# A nanobody against a UPF0033 protein, residue by residue

Our target is a UPF0033 domain-containing protein from Aquificota, or possibly one domain of it. The site is a mostly helical surface, where leucines and a valine lie among polar residues, including arginines, beside a proline-bearing loop.

Here is the target: MGRVIRLDVRDMEPPQPLVEISRRLGELEEGDRLEVLGSRPFVNLIPRLEELGFKYSIEEVEEGYLLTVER

And here is our starting nanobody: QVQLVESGGGLVQAGGSLRLSCAASGRTSDIFAFGWFRQAPGKEREFVAVVVAAFFIIDYAHSVKGRFTISRDNAKNTVYLQMNSLKPEDTAVYYCAVALKWSQSSEFDYWGQGTQVTVSS

Structure prediction before any mutation:
């Protein structure tokens, strides 16, 4: 069973959300899941997640957008 | 300990292009991300572009998206900012900055001295 790493970037100004998400991606191991709550869709991040082989989903939720990433 | 030197600034007509360079030296293996920021007279410093070195993840400020391109030469520890379709409102001192791998914050740890970009109408 892996860890679930949760990050809330709704109160951050660019480029802080990207830097924080990237730090957490670097900590992610097999079986871990990263959950990121943001104010906007993560559309600029998607091509890199795909290129790097991460599994991901983006869901609009009541509080904003939830990005889920797995190795 | 990282030192950053910007170059490539200058005077250019609106609609023109410039390419800024930022050469990093010192403990460059500690760099996690490179950023470009700018500050116009009487305004606060603002974000322009960022690249996360390990994942090659890039983002831009809305005001420069589609006109500016950040790129990196890993072999030279140099990051570039290609600025196209320049406007008078792009006039500012442009700063290169780095965030370290060990930093516990999203803030940038080392900053260059800046290079002036002036766009005349």
């Amino acid at each position: 069973m892996g860890r679930v790493i949760r990050l809330d970037v709704r109160d951050m100004e660019p480029p802080q959300p990207l830097v924080e998400i990237s730090r957490r991606l670097g900590e992610l191991e097999e079986g871990d899941r990263l959950e990121v709550l943001g104010s906007r869709p993560f559309v600029n991040l998607i091509p890199r997640l795909e290129e790097l082989g991460f599994k991901y989903s983006i869901e609009e939720v009541e509080e904003g957008y939830l990005l889920t990433v797995e190795r | 300990q990282v030192q950053l030197v910007e170059s490539g600034g200058g005077l250019v007509q609106a609609g023109g292009s410039l390419r800024l360079s930022c050469a990093a030296s010192g403990r460059t293996s500690d760099i996690f991300a490179f950023g470009w920021f700018r500050q116009a007279p009487g305004k606060e410093r603002e974000f322009v572009a960022v690249v996360v070195a390990a994942f090659f993840i890039i983002d831009y400020a809305h005001s420069v998206k589609g006109r500016f391109t950040i790129s990196r030469d890993n072999a030279k520890n140099t990051v570039y900012l290609q600025m196209n379709s320049l406007k008078p409102e792009d006039t500012a001192v442009y700063y290169c900055a780095v965030a370290l791998k060990w930093s516990q914050s999203s803030e940038f740890d080392y900053w260059g001295q800046g290079t002036q970009v002036t766009v005349s109408s």

Numbering runs sequentially along each chain and follows no antibody convention. Every structure and every effect on binding that I describe comes from computation, with no experiment behind it. Each design is built from, and compared with, the best one so far, which I call the parent sequence.

At the outset, the nanobody's CDR2 loop lays Phe55 and Ile57 against the target's leucines. Phe32 in CDR1 covers target Val19, Ser22 and Arg23, while the CDR3 backbone hydrogen-bonds to that arginine. Framework Phe47 meets target Pro14 and Pro15.

## CDR2 and the leucine patch

We begin with Ile57→Phe/Ile58→Thr, a mutant that should bind the target more avidly than the parent sequence. Ile57 touches target Leu18, Leu45 and Arg48; the larger phenylalanine keeps these and reaches Leu25 and Leu49 too. Where Ile58 only grazes target Leu18, Thr58 has a backbone hydrogen bond with target Asn44. Binder Phe55 also gains target Phe54. Fuller coverage of the leucines plausibly helps, though we cannot divide the credit. Both replacements go forward.

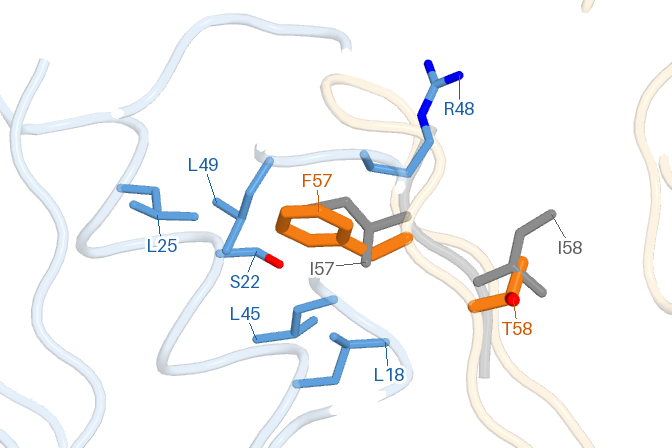
Ile57→Phe/Ile58→Thr beside target Leu18, Leu25, Leu45, Arg48 and Leu49, with old side chains in gray, new ones in orange and target residues in blue. These views use one predicted model apiece and draw its polar contacts as dashes; the text follows the consensus of the predictions, so the two can differ.

The short version for Phe55→Pro/Phe56→Val: likely much worse binding. Phe55 spans target Ser22, Leu25, Gly26, Leu52 and Phe54, and proline retains only the leucines. The backbone hydrogen bond with target Arg48 shifts to Val56, which lacks Phe56's packing there, and binder Thr58 loses its bond with target Asn44. Proline may both cover too little and distort the loop. We keep the parent sequence.

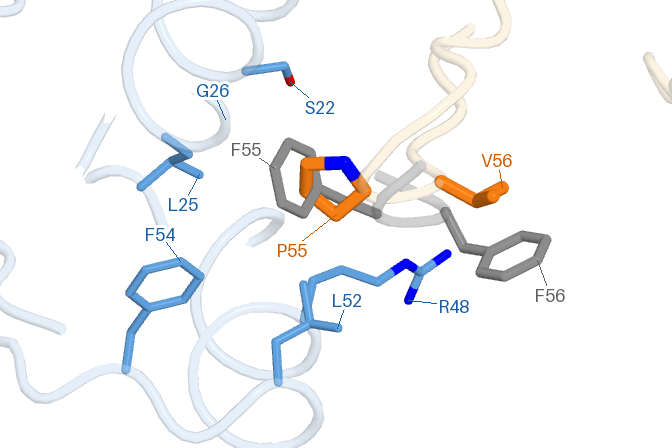
Phe55→Pro/Phe56→Val with target Ser22, Leu25, Gly26, Arg48, Leu52 and Phe54.

## Around the target's Pro15 and Val19

The predicted affinity of the Gln104→Pro variant, set against the parent sequence, comes out about even. Neither residue makes lasting contact with the target, which may be why this CDR3 position tolerates proline. Gln104 stays.

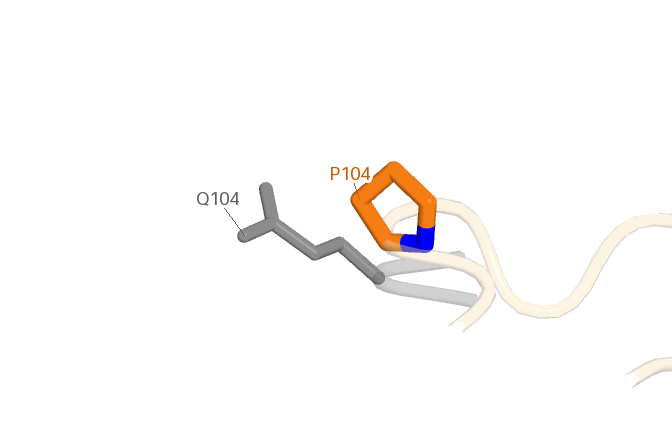
Gln104→Pro, with no target residue near enough to draw.

Against the target, the Val50→Pro/Ser106→Thr variant is predicted to perform far worse than the parent sequence. Pro50 keeps valine's contact with target Pro15 and adds Leu18. Ser106 touches target Gln16 and Val19 and hydrogen-bonds to Glu20, whereas threonine has just a backbone bond with Gln16. Target Asn44 switches partners from binder Thr58 to Asp59, and binder Phe57 loses target Leu49. Either replacement could be responsible, and neither is kept.

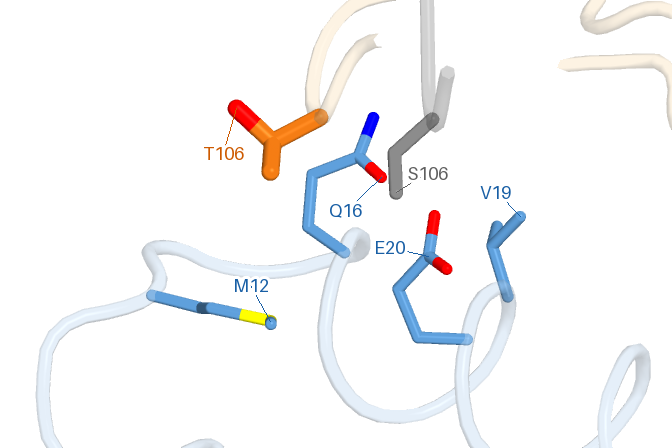
Ser106→Thr with target Met12, Gln16, Val19 and Glu20.

The Val50→Leu mutant should bind less avidly than the parent sequence. Leucine extends beyond target Pro15 to Leu18 and Val19, but binder Phe32 loses target Val19 and binder Val52 loses target Leu18. My reading is that the longer side chain crowds its neighbours, so its new contacts come at their expense. Valine remains.

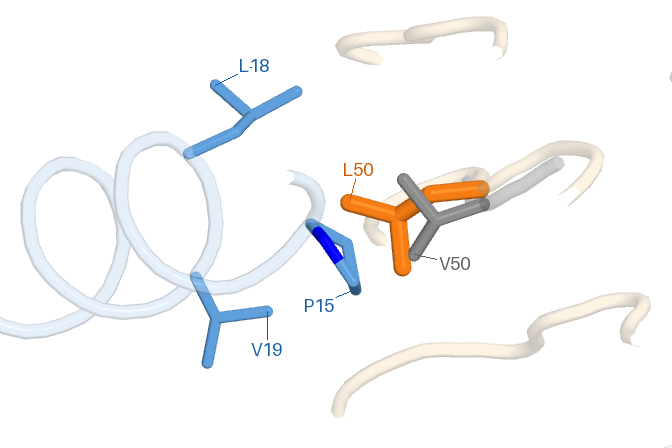
Val50→Leu with target Pro15, Leu18 and Val19.

The short version for Ser106→Val: likely worse binding. Valine rests against target Gln16 and Glu20 but has no hydroxyl to hydrogen-bond with the glutamate. Serine's contact with target Val19 goes too, as does binder Phe57's with target Leu49. Since threonine also loses the bond, branching may fit poorly at this polar spot. We keep serine.

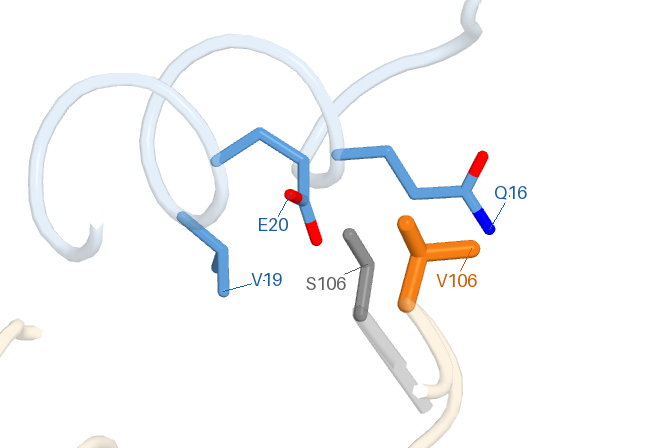
Ser106→Val with target Gln16, Val19 and Glu20.

The computed affinity of the Ala99→Leu variant comes out ahead of the parent sequence's. Alanine, in CDR3, merely brushes target Arg23, while leucine reaches target Val19. This suggests a useful addition of nonpolar packing, and here we can credit a single replacement. Leu99 goes forward.

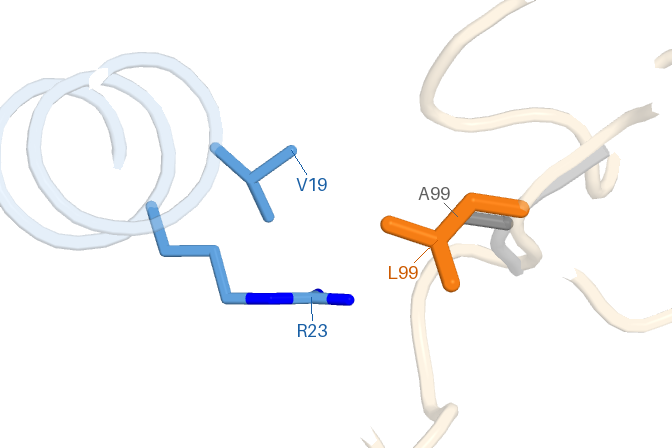
Ala99→Leu with target Val19 and Arg23.

## Position 56 and the target's Arg48

Against the target, the Val52→Ile/Phe56→Gly variant is expected to perform better than the parent sequence. Isoleucine preserves valine's contacts with target Leu18 and Ser22 and adds Val19. Glycine gives up most of phenylalanine's contact with target Arg48. The gain could come from the added packing, from glycine's backbone freedom, or from both. Both replacements join the parent sequence.

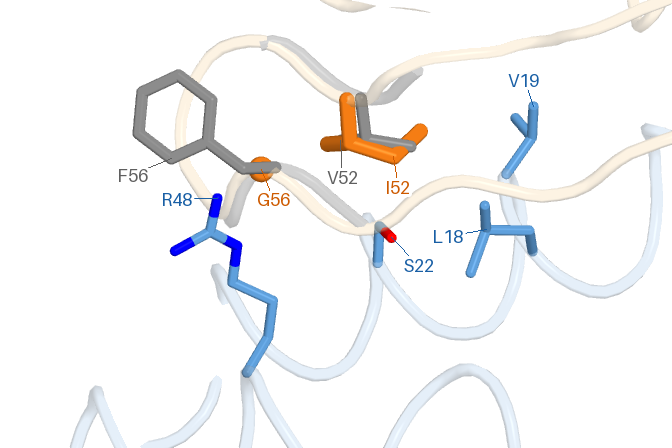
Val52→Ile/Phe56→Gly with target Leu18, Val19, Ser22 and Arg48.

The Gly56→Asn/Leu99→Ile mutant should bind far less avidly than the parent sequence. Gly56 skims target Arg48 and Leu99 sits against target Val19, but neither newcomer holds a steady contact. The damage spreads: binder Phe32, Phe57 and Thr58 lose target Val19, Leu49 and Asn44, respectively. Isoleucine branches closer to the backbone than leucine and may fit differently, although asparagine could equally be at fault. We keep neither.

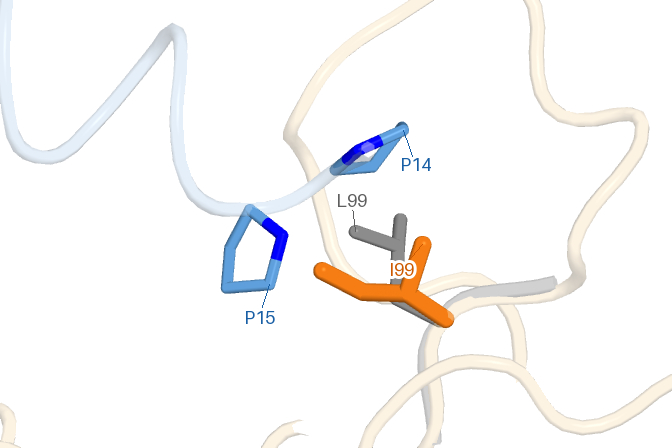
Leu99→Ile with target Pro14 and Pro15, the old binder laid onto the new pose.

The short version for Gly56→Glu/Ser106→Asp: likely much worse binding. Glutamate makes fuller contact with target Arg48 than glycine does, aspartate retains serine's contact with target Gln16, and binder Ser103 gains a backbone hydrogen bond with target Arg23. These contacts do not explain the drop. The parent sequence stands.

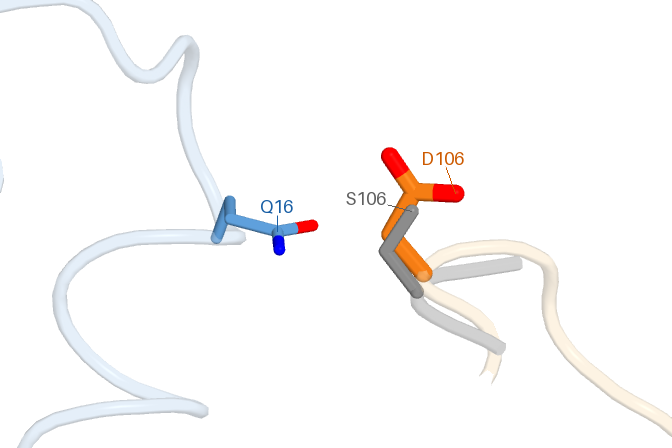
Ser106→Asp with target Gln16.

The predicted affinity of the Gly56→Arg/Ser105→Gly variant comes out far behind. In the parent sequence, these positions lightly touch target Arg48 and Arg23, respectively. The variant cannot be placed on the target with confidence, so repulsion between the new arginine and target Arg48 is only a guess. We leave both replacements behind.

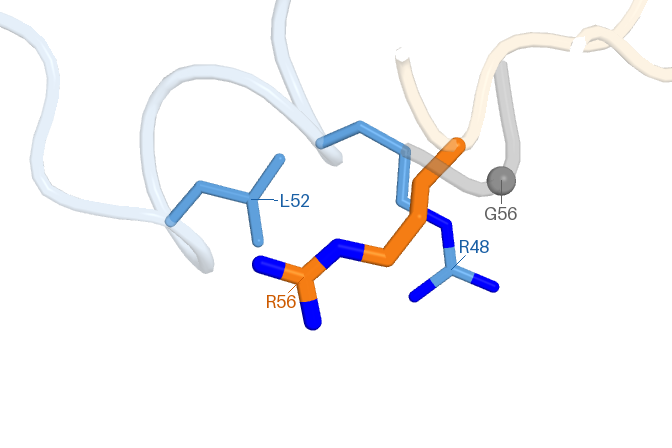
Gly56→Arg with target Arg48 and Leu52, the variant laid onto the earlier design's pose.

## The aromatic contacts and their surroundings

Against the target, the Phe55→His/Phe57→Ile variant is modelled as performing far worse than the parent sequence. Histidine hydrogen-bonds to target Ser22 and keeps Leu52, but lets go of Leu25, Gly26 and Phe54. Isoleucine loses target Leu25 and Leu49. A new hydrogen bond apparently cannot pay for so much lost nonpolar packing. Both phenylalanines stay.

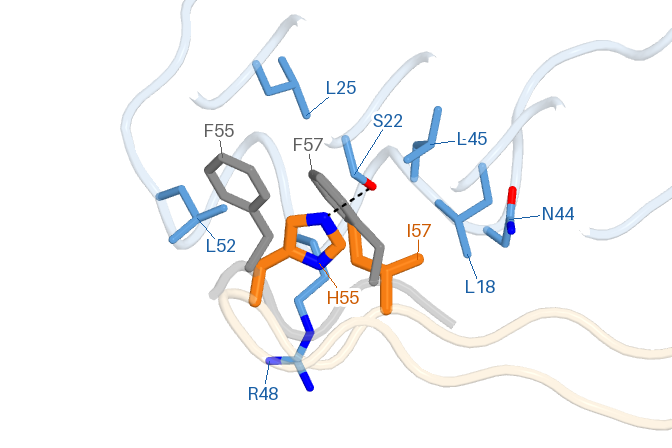
Phe55→His/Phe57→Ile with target Leu18, Ser22, Leu25, Leu45, Arg48 and Leu52.

The Asp59→Tyr mutant should bind less avidly than the parent sequence. Aspartate only skirts target Pro14, Leu18 and Asn44, while tyrosine settles against Pro14 and Asn44. That closer contact offers no clear reason for the setback, and Asp59 is retained.

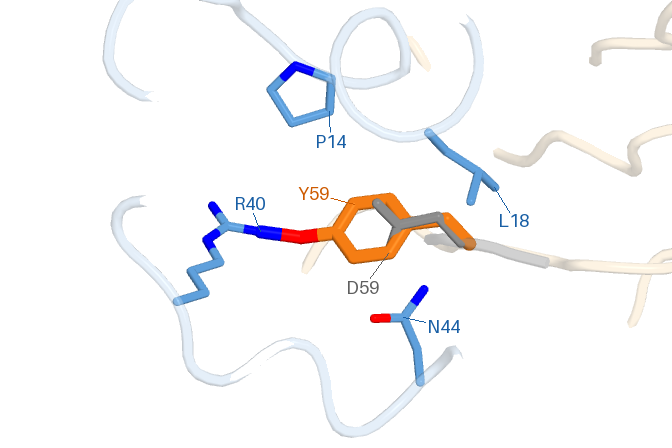
Asp59→Tyr with target Pro14, Leu18, Arg40 and Asn44.

The short version for Phe32→Gln/Gly56→Asp: likely far worse binding. Glutamine keeps target Arg23 but gives up the ring's contacts with Val19 and Ser22, and binder Lys101 loses its backbone hydrogen bond with that arginine. Asp56 leans on target Arg48 more than glycine does. Losing the ring is a plausible cause, but we cannot separate it from adding the aspartate. Neither goes forward.

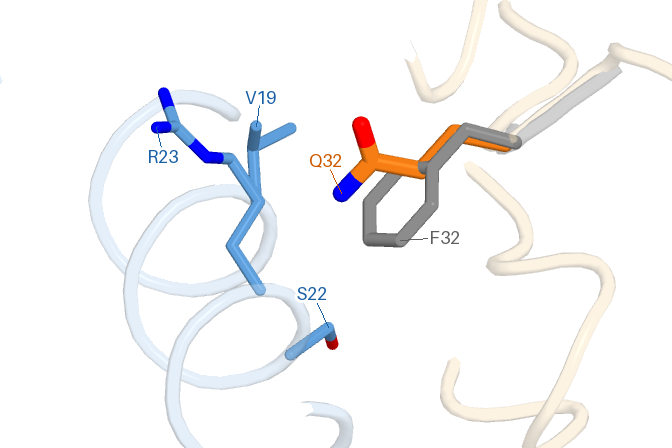
Phe32→Gln with target Val19, Ser22 and Arg23.

The computed affinity of the Phe57→Leu/Trp102→Ser variant, set against the parent sequence, comes out roughly even. Leu57 holds target Leu18, Leu45 and Arg48, trading Leu25 and Leu49 for Leu52. Binder position 102 has no stable contact either way. A backbone hydrogen bond between binder Thr58 and target Asn44 disappears, and another appears between binder Ser103 and target Arg23. Position 57 seems able to manage without a ring, but the parent sequence is unchanged.

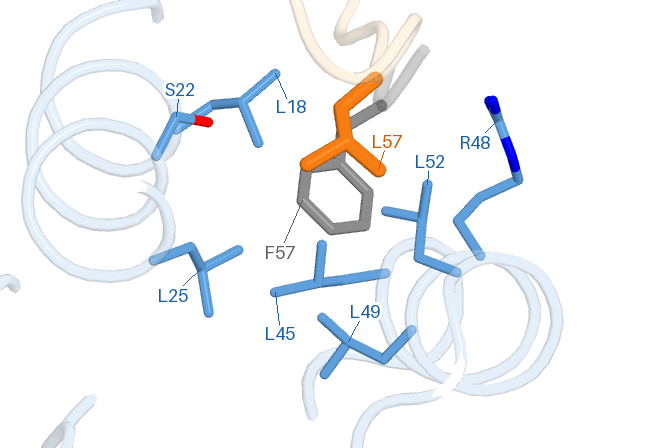
Phe57→Leu with target Leu18, Leu25, Leu45, Arg48, Leu49 and Leu52.

Against the target, the Phe57→Thr variant is predicted to perform far worse than the parent sequence. Threonine touches target Leu18, Asn44 and Leu45, losing Leu25, Arg48 and Leu49. Binder Phe55 also slips off target Gly26 and Phe54. A small polar side chain probably leaves this greasy patch underfilled, where leucine has enough reach. Phe57 remains.

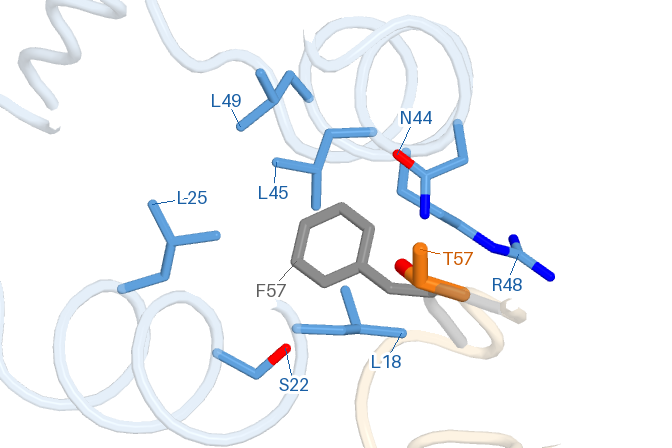
Phe57→Thr with target Leu18, Leu25, Asn44, Leu45, Arg48 and Leu49.

The Phe55→Leu mutant should bind about as well as the parent sequence does. Leucine keeps target Ser22 and Leu52, drops Leu25, Gly26 and Phe54, and adds a backbone hydrogen bond with Arg48. Binder Ile52 loses target Val19, but binder Phe57, Asp59 and Ser103 pick up target Leu52, Leu18 and Arg23, respectively. Those adjustments may offset the missing ring. We stay with Phe55.

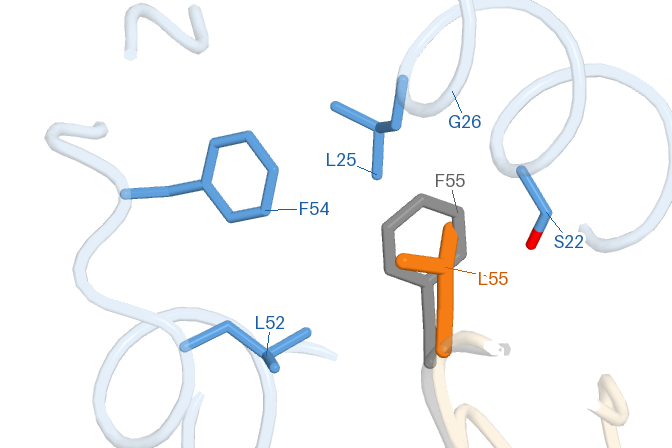
Phe55→Leu with target Ser22, Leu25, Gly26, Leu52 and Phe54.

## The polar edges

The short version for Thr58→Gln: likely little or no change in binding. The hydrogen bond with target Asn44 survives, presumably because it relies on backbone atoms. Binder Ile52 loses target Val19, while binder Ser103 gains a backbone bond with target Arg23. Threonine stays.

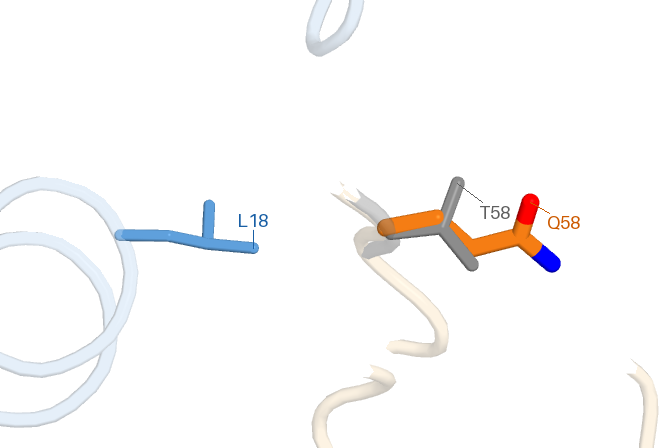
Thr58→Gln with target Leu18.

The expected affinity of the Glu107→Asp variant comes out about level with the parent sequence's. The side chain shortens but keeps its charge, and neither version steadily engages the target. The bond between binder Ser103 and target Arg23 appears again, with no evident benefit. We keep Glu107.

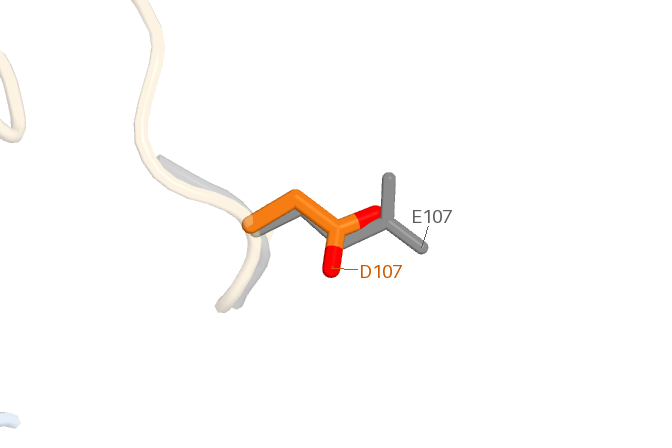
Glu107→Asp, with no target residue close enough to show.

## The interface as a whole

The best design carries Val52→Ile/Phe56→Gly/Ile57→Phe/Ile58→Thr/Ala99→Leu. It is predicted to bind far better than the starting nanobody, and its interface is modelled with confidence.

Here is its sequence: QVQLVESGGGLVQAGGSLRLSCAASGRTSDIFAFGWFRQAPGKEREFVAVVIAAFGFTDYAHSVKGRFTISRDNAKNTVYLQMNSLKPEDTAVYYCAVLLKWSQSSEFDYWGQGTQVTVSS

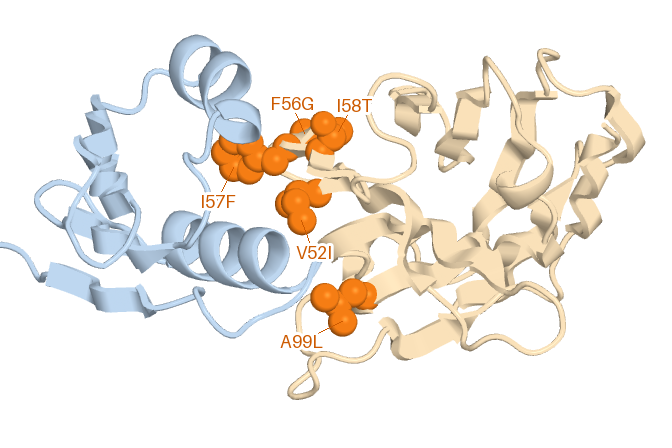
The whole final complex, with the target in pale blue, the binder in pale orange and side chains that differ from the start as orange spheres.

So what does this target want? The predictions favor large nonpolar side chains at binder positions 55 and 57, over the target's leucines. Phenylalanine serves at both, and leucine looks tolerable at either. Around target Val19, they favor the nonpolar cluster of binder Phe32, Ile52 and Leu99, with the cleanest evidence for Leu99. Binder Phe47, Val50 and Phe108 cover target Pro15, and position 50 does best as a compact valine.

At the edges, backbone hydrogen bonds join binder Thr58 to target Asn44 and binder Lys101 to target Arg23, with glutamine also acceptable at 58. Small residues are favored at binder positions 56 and 106, glycine and serine respectively, although position 56 never changes alone.

The predictions argue against polar residues at binder positions 32, 55 and 57, proline at 50 or 55, extra bulk at 50 or 59, branching or charge at 106, and polar or charged side chains at 56. Several of those warnings rest on paired replacements. Above all, the predictions favor covering the target's nonpolar surface with side chains that fit without displacing their neighbours.